# Mutational analysis of a minibinder against calmodulin

A phenylalanine ringed by methionines and other nonpolar residues marked the binding site on calmodulin-A isoform X1 from Mormyridae. All structures and binding effects described here were inferred by computation, and none was measured.

Target sequence: MESSLSLQADQLTEEQIAEFKEAFSLFDKDGDGTITTKELGTVMRSLGQNPTEAELQDMINEVDADGNGTIDFPEFLTMMARKMKDTDSEEEIREAFRVFDKDGNGYISAAELRHVMTNLGEKLTDEEVDEMIREADIDGDGQVNYEEFVQMMTAK

Starting minibinder, 84 residues: PRRDRYQLLFRLLILAVIIEMIMEEEDDEEIKEKFEEYYSLFRFLFRLAKEDAEFAWREFLRALDSYLDLRRRYRRRRRRRRRR

That phenylalanine, target Phe100, met Phe10, Leu13, Ile14 and Val17 of binder helix 1. Helix 2 ran along the target loop containing Glu122, Lys123 and Leu124, while arginines in helix 3 faced target Asp88, Glu91 and Glu92. All mutations were made in the binder.

## 1. Ile18Leu+Glu20Asp

By the model's reckoning, the Ile18Leu+Glu20Asp variant was a far weaker binder than the starting design, which remained the running best. In helix 1, Ile18 had rested against target Ala96, while Glu20 only grazed target Leu120. The variant could not be placed reliably, and the effects of these conservative mutations could not be separated.

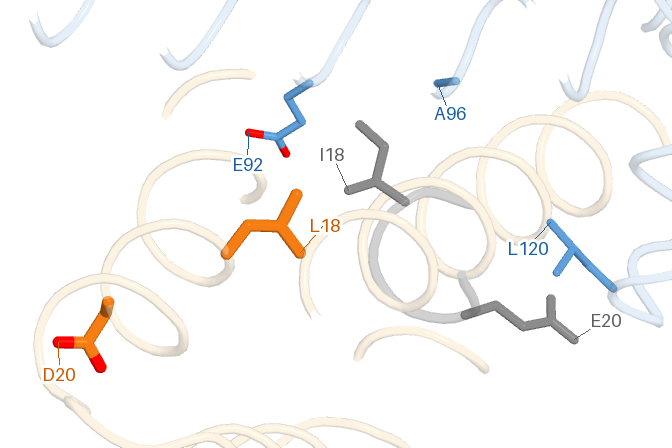
Ile18Leu+Glu20Asp overlaid on the earlier pose, with old side chains gray, new ones orange, and target Glu92, Ala96 and Leu120 blue. Only one of the repeated predictions is pictured each time, with dashes for its possible hydrogen bonds; a bond that most other predictions lack is treated as absent in the text.

## 2. Lys50Asn

With Lys50Asn in place, the binder was predicted to fall far short of the running best. Lys50 in helix 2 had hydrogen-bonded to the backbone of target Lys123 and lain against Leu124. No dependable pose emerged, but asparagine was plausibly too short to reach this loop.

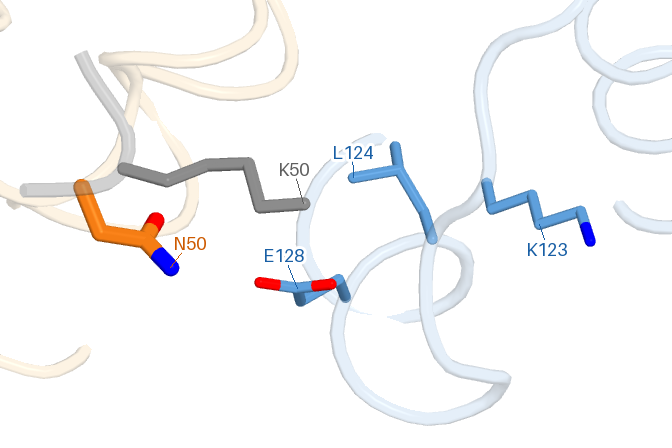
Lys50Asn overlaid on the earlier pose, beside target Lys123, Leu124 and Glu128.

## 3. Arg11Val+Arg43Tyr

In the presence of Arg11Val+Arg43Tyr, computed binding appeared greatly diminished. Arg11 in helix 1 had hydrogen-bonded to the target backbone at Met152 and Ala155. Arg43 in helix 2 had done likewise at Leu120 and formed a salt bridge with target Glu122. The variant's placement was uncertain, and either mutation could have been responsible.

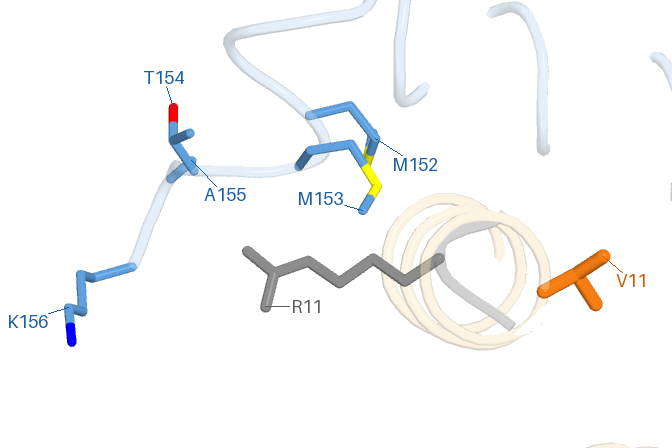
Arg11Val overlaid on the earlier pose, beside target Met152, Met153 and Ala155.

## 4. Arg3His+Ile14Leu

The model rated the Arg3His+Ile14Leu variant a much weaker binder than the running best. Arg3, in a loop, had no lasting target contact, whereas Ile14 in helix 1 sat against target Phe100, Phe149 and Met153. Altered branching in this hydrophobic pocket seemed the likelier cause, although the mutation was not isolated and the pose was unresolved.

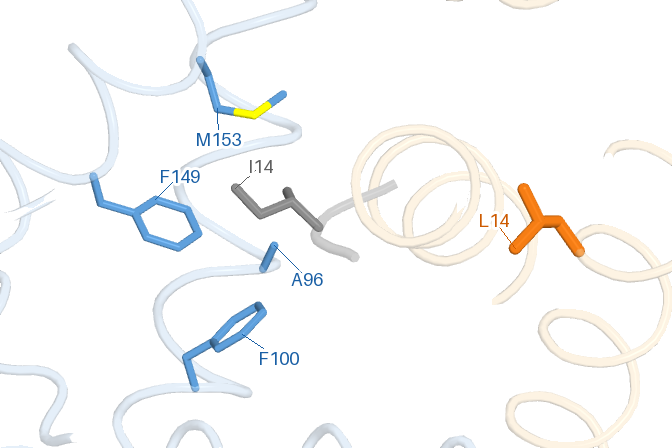
Ile14Leu overlaid on the earlier pose, among target Phe100, Phe149 and Met153.

## 5. Arg43Tyr+Arg47Ile

Carrying Arg43Tyr+Arg47Ile, the binder was expected to underperform the running best by a wide margin. Both helix 2 arginines had formed salt bridges with target Glu122. Neutral replacements could not supply that pairing, which may explain why no convincing complex was found.

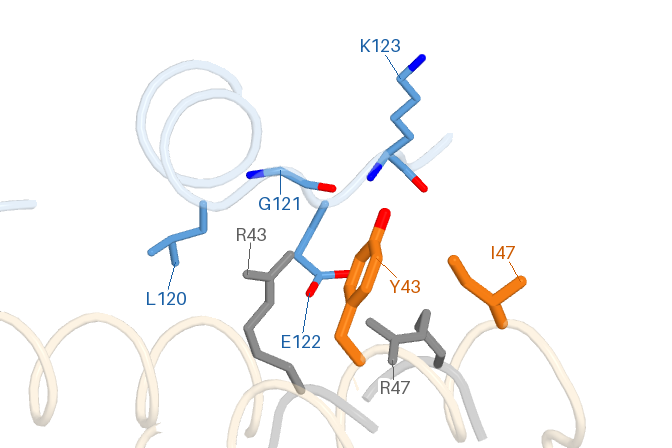
Arg43Tyr+Arg47Ile overlaid on the earlier pose, along target Leu120 to Lys123.

## 6. Arg11Leu

With Arg11Leu present, predicted binding dropped sharply. Leucine's side chain cannot donate the hydrogen bonds that Arg11 had made to the backbone of target Met152 and Ala155. Although no reliable pose was obtained, the result suggested that this polar attachment near the target's C-terminus mattered.

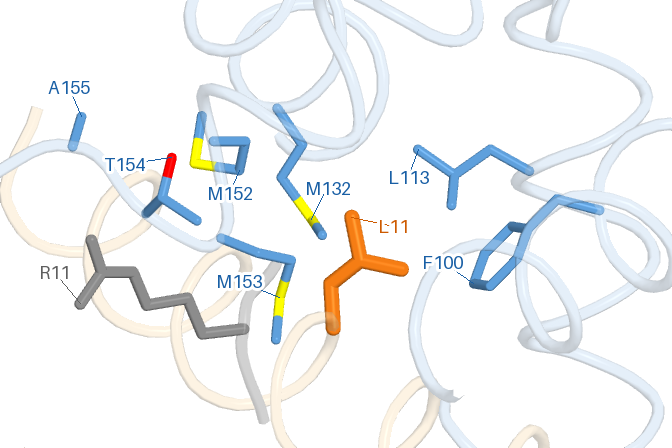
Arg11Leu overlaid on the earlier pose, with target Phe100, Met152, Met153 and Ala155.

## 7. Gln7Leu

By the model's estimate, the Gln7Leu variant bound far more weakly than the running best. Gln7 in helix 1 had leaned on target Met152. Leucine would ordinarily suit a methionine neighbour, so this contact did not explain the loss, and the variant's own contacts were uncertain.

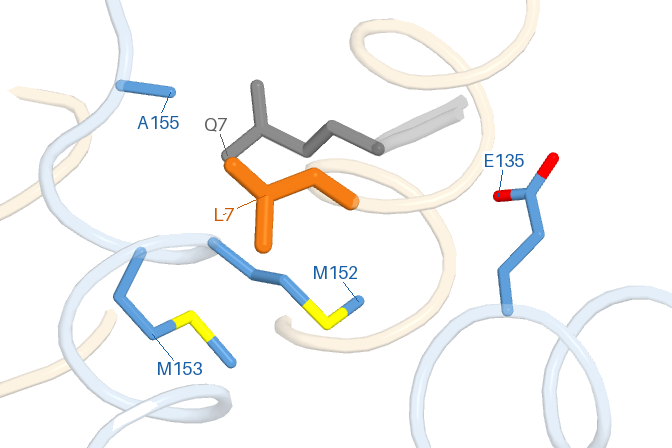
Gln7Leu near target Glu135, Met152 and Ala155.

## 8. Gln7Arg

With Gln7Arg in place, the binder trailed far behind the running best in the prediction. No trustworthy pose showed what became of the contact with target Met152. Since both a nonpolar and a charged replacement fared poorly, the position may have favored glutamine's size and neutral polarity.

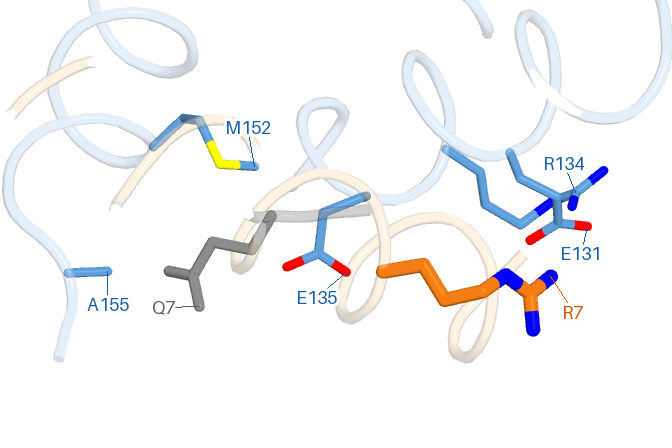
Gln7Arg overlaid on the earlier pose, near target Arg134, Glu135 and Met152.

## 9. Leu13Ala

In the presence of Leu13Ala, modelled binding appeared enhanced, and the variant became the running best. Leu13 in helix 1 had touched target Phe100, Met117 and Leu120, of which alanine kept only Met117. Elsewhere, binder Ala16 reached target Leu120, binder Phe46 reached Met117, and an Arg11 hydrogen bond moved from the backbone of target Met152 to Met153. The smaller residue may have let the binder settle more comfortably, despite lost packing such as that of Phe10 against target Phe100.

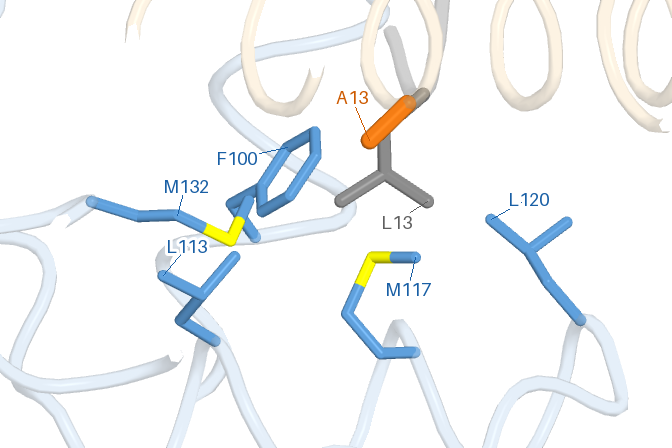
Leu13Ala among target Phe100, Met117 and Leu120.

## 10. Arg43Tyr

The Arg43Tyr variant was computed to be a far weaker binder than the running best, which now carried Ala13. Tyrosine lay against target Leu120 but lost arginine's hydrogen bond to that backbone and its salt bridge with Glu122. Binder Lys50 paired with Glu122 instead, apparently without compensating, and Leu9 parted from target Met132.

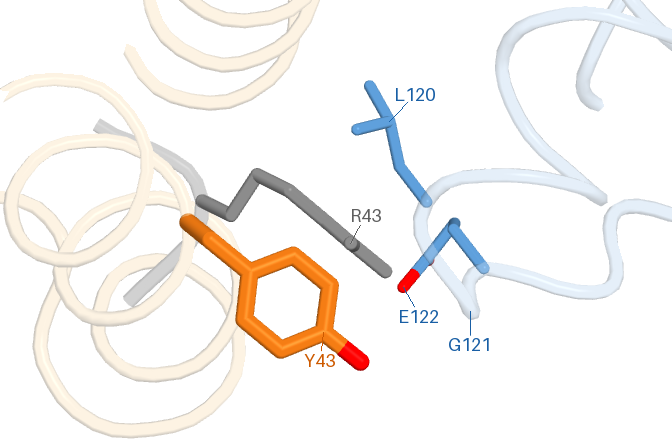
Arg43Tyr beside target Leu120, Gly121 and Glu122.

## 11. Ile18Arg

With Ile18Arg in place, the binder was predicted to underperform the running best severely. Arginine exchanged isoleucine's contact with target Ala96 for salt bridges with Glu92 and Glu95. Meanwhile, binder Val17 lost contact with Ala96, and Leu15 with target Met153. The disturbed nonpolar packing probably outweighed the new charge pairs.

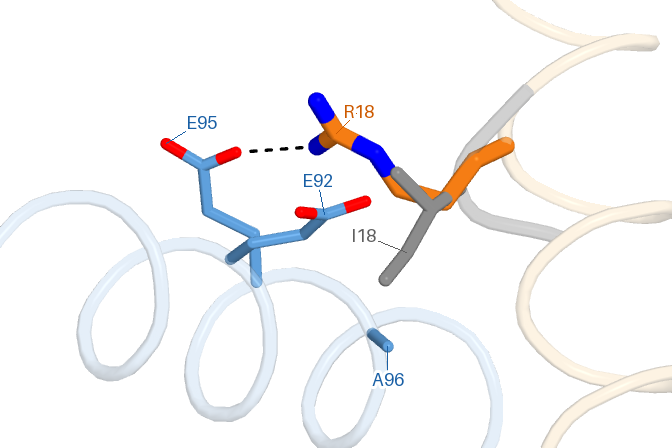
Ile18Arg beside target Glu92, Glu95 and Ala96.

## 12. Lys50Arg

In the presence of Lys50Arg, predicted binding appeared much diminished. Arginine kept the hydrogen bond to the backbone of target Lys123, rested against Lys123 and Leu124, and added a salt bridge with Glu128. However, binder Gln7 lost target Glu135 and Met152, and Phe10 lost target Ala136. The local gains may have come at the expense of helix 1 seating.

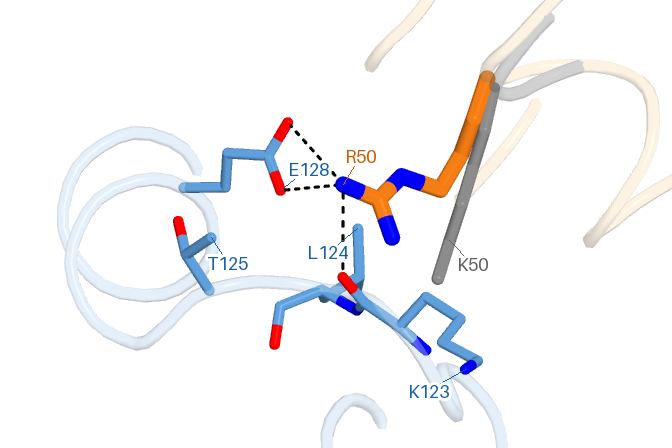
Lys50Arg near target Lys123, Leu124 and Glu128, with the old binder overlaid on the new pose.

## 13. Val17Leu

By the model's reckoning, the Val17Leu variant bound much more weakly than the running best. Val17 in helix 1 had fitted against target Ala96, Val99 and Phe100. The larger leucine may have crowded this patch, though no settled pose was available to confirm it.

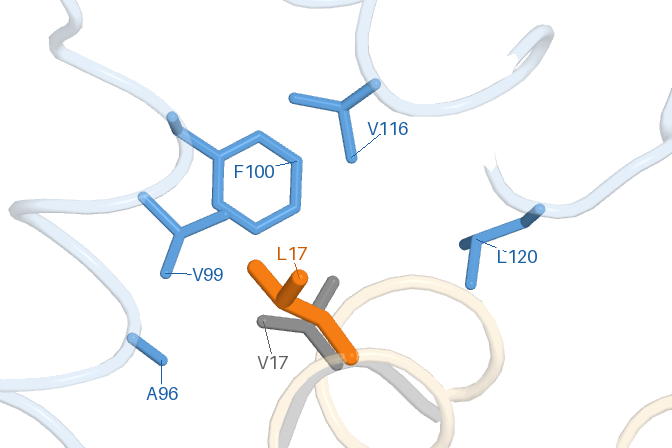
Val17Leu overlaid on the earlier pose, among target Ala96, Val99 and Phe100.

## 14. Phe46Leu+Lys50Arg

With Phe46Leu+Lys50Arg in place, the binder was predicted to outperform the running best, and both helix 2 mutations were carried forward. Phe46 had contacted target Met117, Glu122 and Leu124, whereas leucine met Leu120 and Glu122. Arg50 formed salt bridges with target Glu122 and Glu128, kept the Lys123 backbone bond and lay against Leu124, while binder Arg43 gave up its Glu122 bridge.

Because Lys50Arg alone had been harmful on the same background, the smaller residue at 46 may have made room for arginine near target Leu124. Phe46Leu was not tested alone.

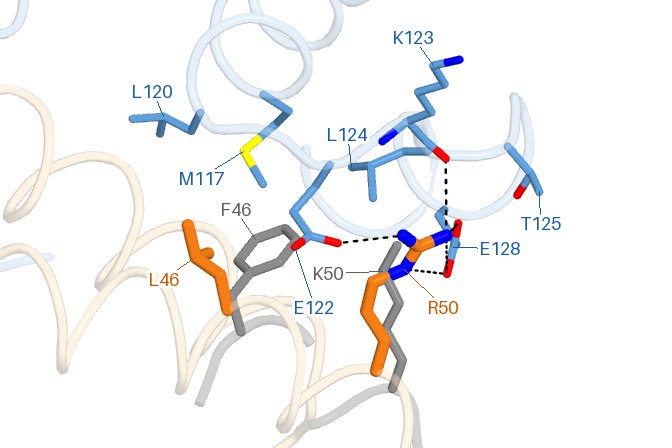
Phe46Leu+Lys50Arg beside target Leu120, Glu122, Leu124 and Glu128.

## 15. Tyr38His

In the presence of Tyr38His, computed binding appeared essentially unaffected, and the mutation was not retained. Neither residue at this helix 2 position touched the target persistently, consistent with the neutral result.

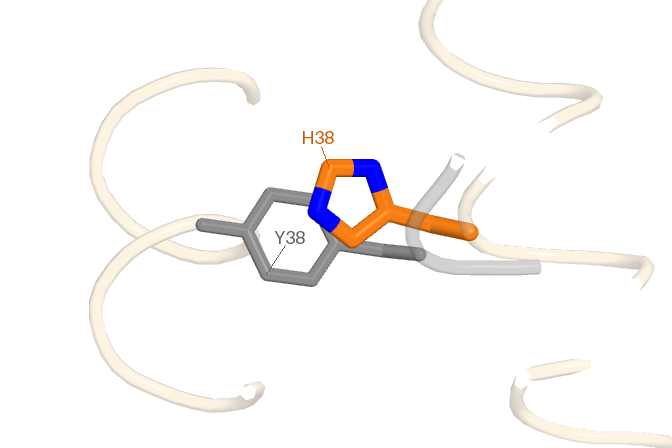
Tyr38His, with no target residue close enough to be drawn.

## 16. Met21Leu

The model judged the Met21Leu variant about as good a binder as the running best, which was kept. Met21 in helix 1 had contacted target Glu95 and Ala96, while leucine met Glu95 and Val99 in a shifted pose. This edge of the site seemed to accept either nonpolar residue.

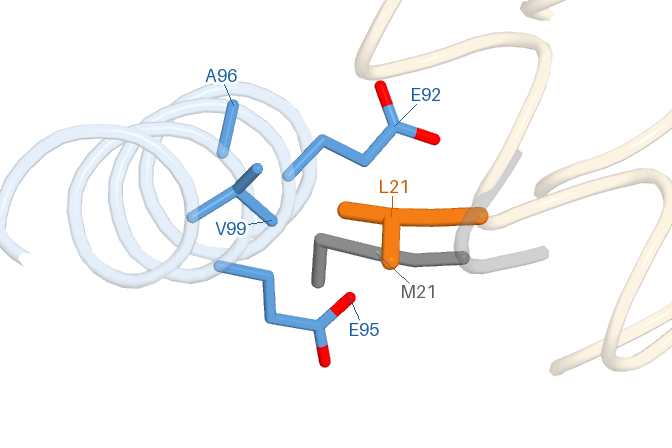
Met21Leu beside target Glu95, Ala96 and Val99.

## 17. Arg11Asn+Arg76Val

With Arg11Asn+Arg76Val in place, the binder was expected to underperform the running best. Asn11 only brushed target Met152 and Met153, losing arginine's packing and backbone hydrogen bond. In helix 3, Val76 replaced a hydrogen bond to target Gln16 with simple packing. The earlier Arg11Leu result pointed toward position 11, but either mutation could have contributed.

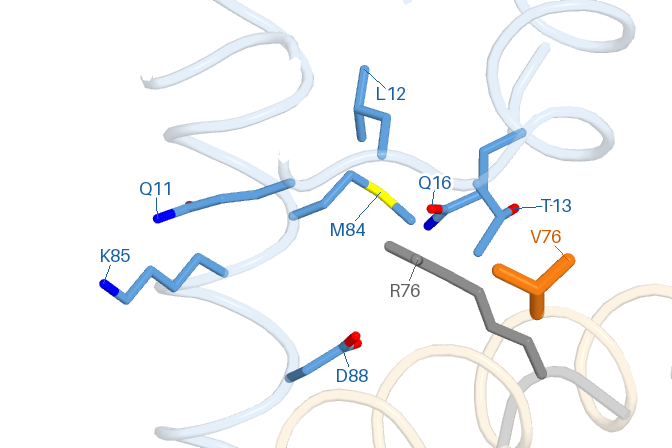
Arg76Val near target Gln11, Thr13 and Gln16.

## 18. Leu46Asn

In the presence of Leu46Asn, modelled binding appeared greatly diminished. Asparagine hydrogen-bonded to target Glu122 but lost leucine's contact with Leu120. Binder Arg47 also lost its Glu122 salt bridge, and Arg50 came away from target Leu124. A nonpolar residue here probably helped hold helix 2 against the loop.

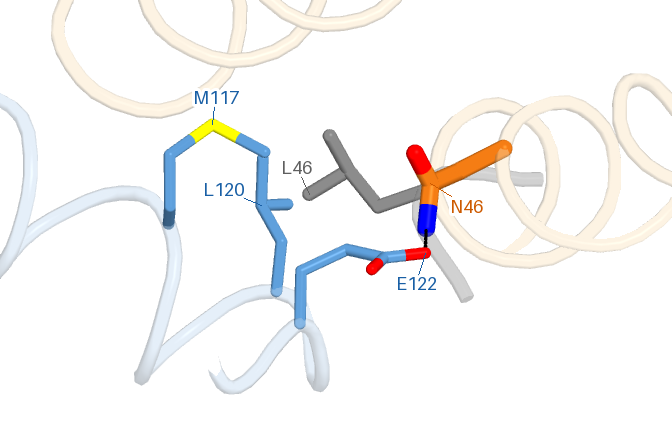
Leu46Asn beside target Met117, Leu120 and Glu122.

## Final design and target preferences

The best design overall carried Leu13Ala+Phe46Leu+Lys50Arg and was predicted to bind far better than the starting design.

Final sequence: PRRDRYQLLFRLAILAVIIEMIMEEEDDEEIKEKFEEYYSLFRFLLRLAREDAEFAWREFLRALDSYLDLRRRYRRRRRRRRRR

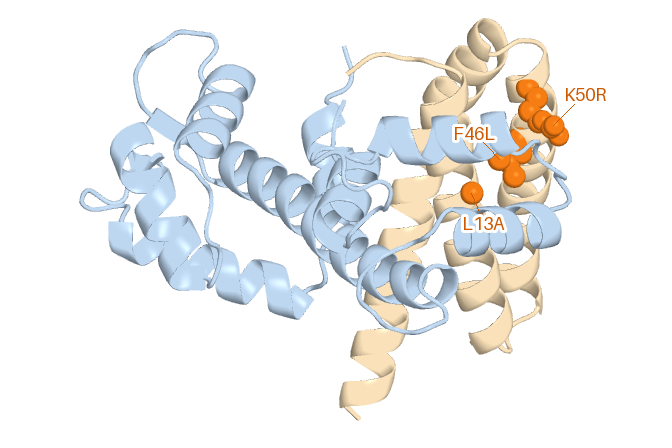
The final complex, with the target pale blue, the binder pale orange and the mutated side chains as orange spheres.

The predictions favored a closely fitted nonpolar face on binder helix 1. Phe10, never mutated, sat with Ile14 in the pocket around target Phe100 and Phe149, while Val17 and Ile18 covered target Ala96. Alanine was preferred to leucine at binder position 13, and position 21 accepted methionine or leucine. Beside target Met152, the preferred residues were glutamine at 7 and a backbone-bonding arginine at 11.

Along the target's Leu120 to Glu128 stretch, the predictions favored arginines at binder positions 43, 47 and 50, which together supplied backbone hydrogen bonds and salt bridges. Arg47 was never varied alone, and Arg50 was favorable only alongside leucine at 46. The predictions argued against enlarging Val17, removing the hydrogen-bonding arginines at 11 or 43, shortening residue 50, and trading nonpolar packing at 18 or 46 for new polar contacts.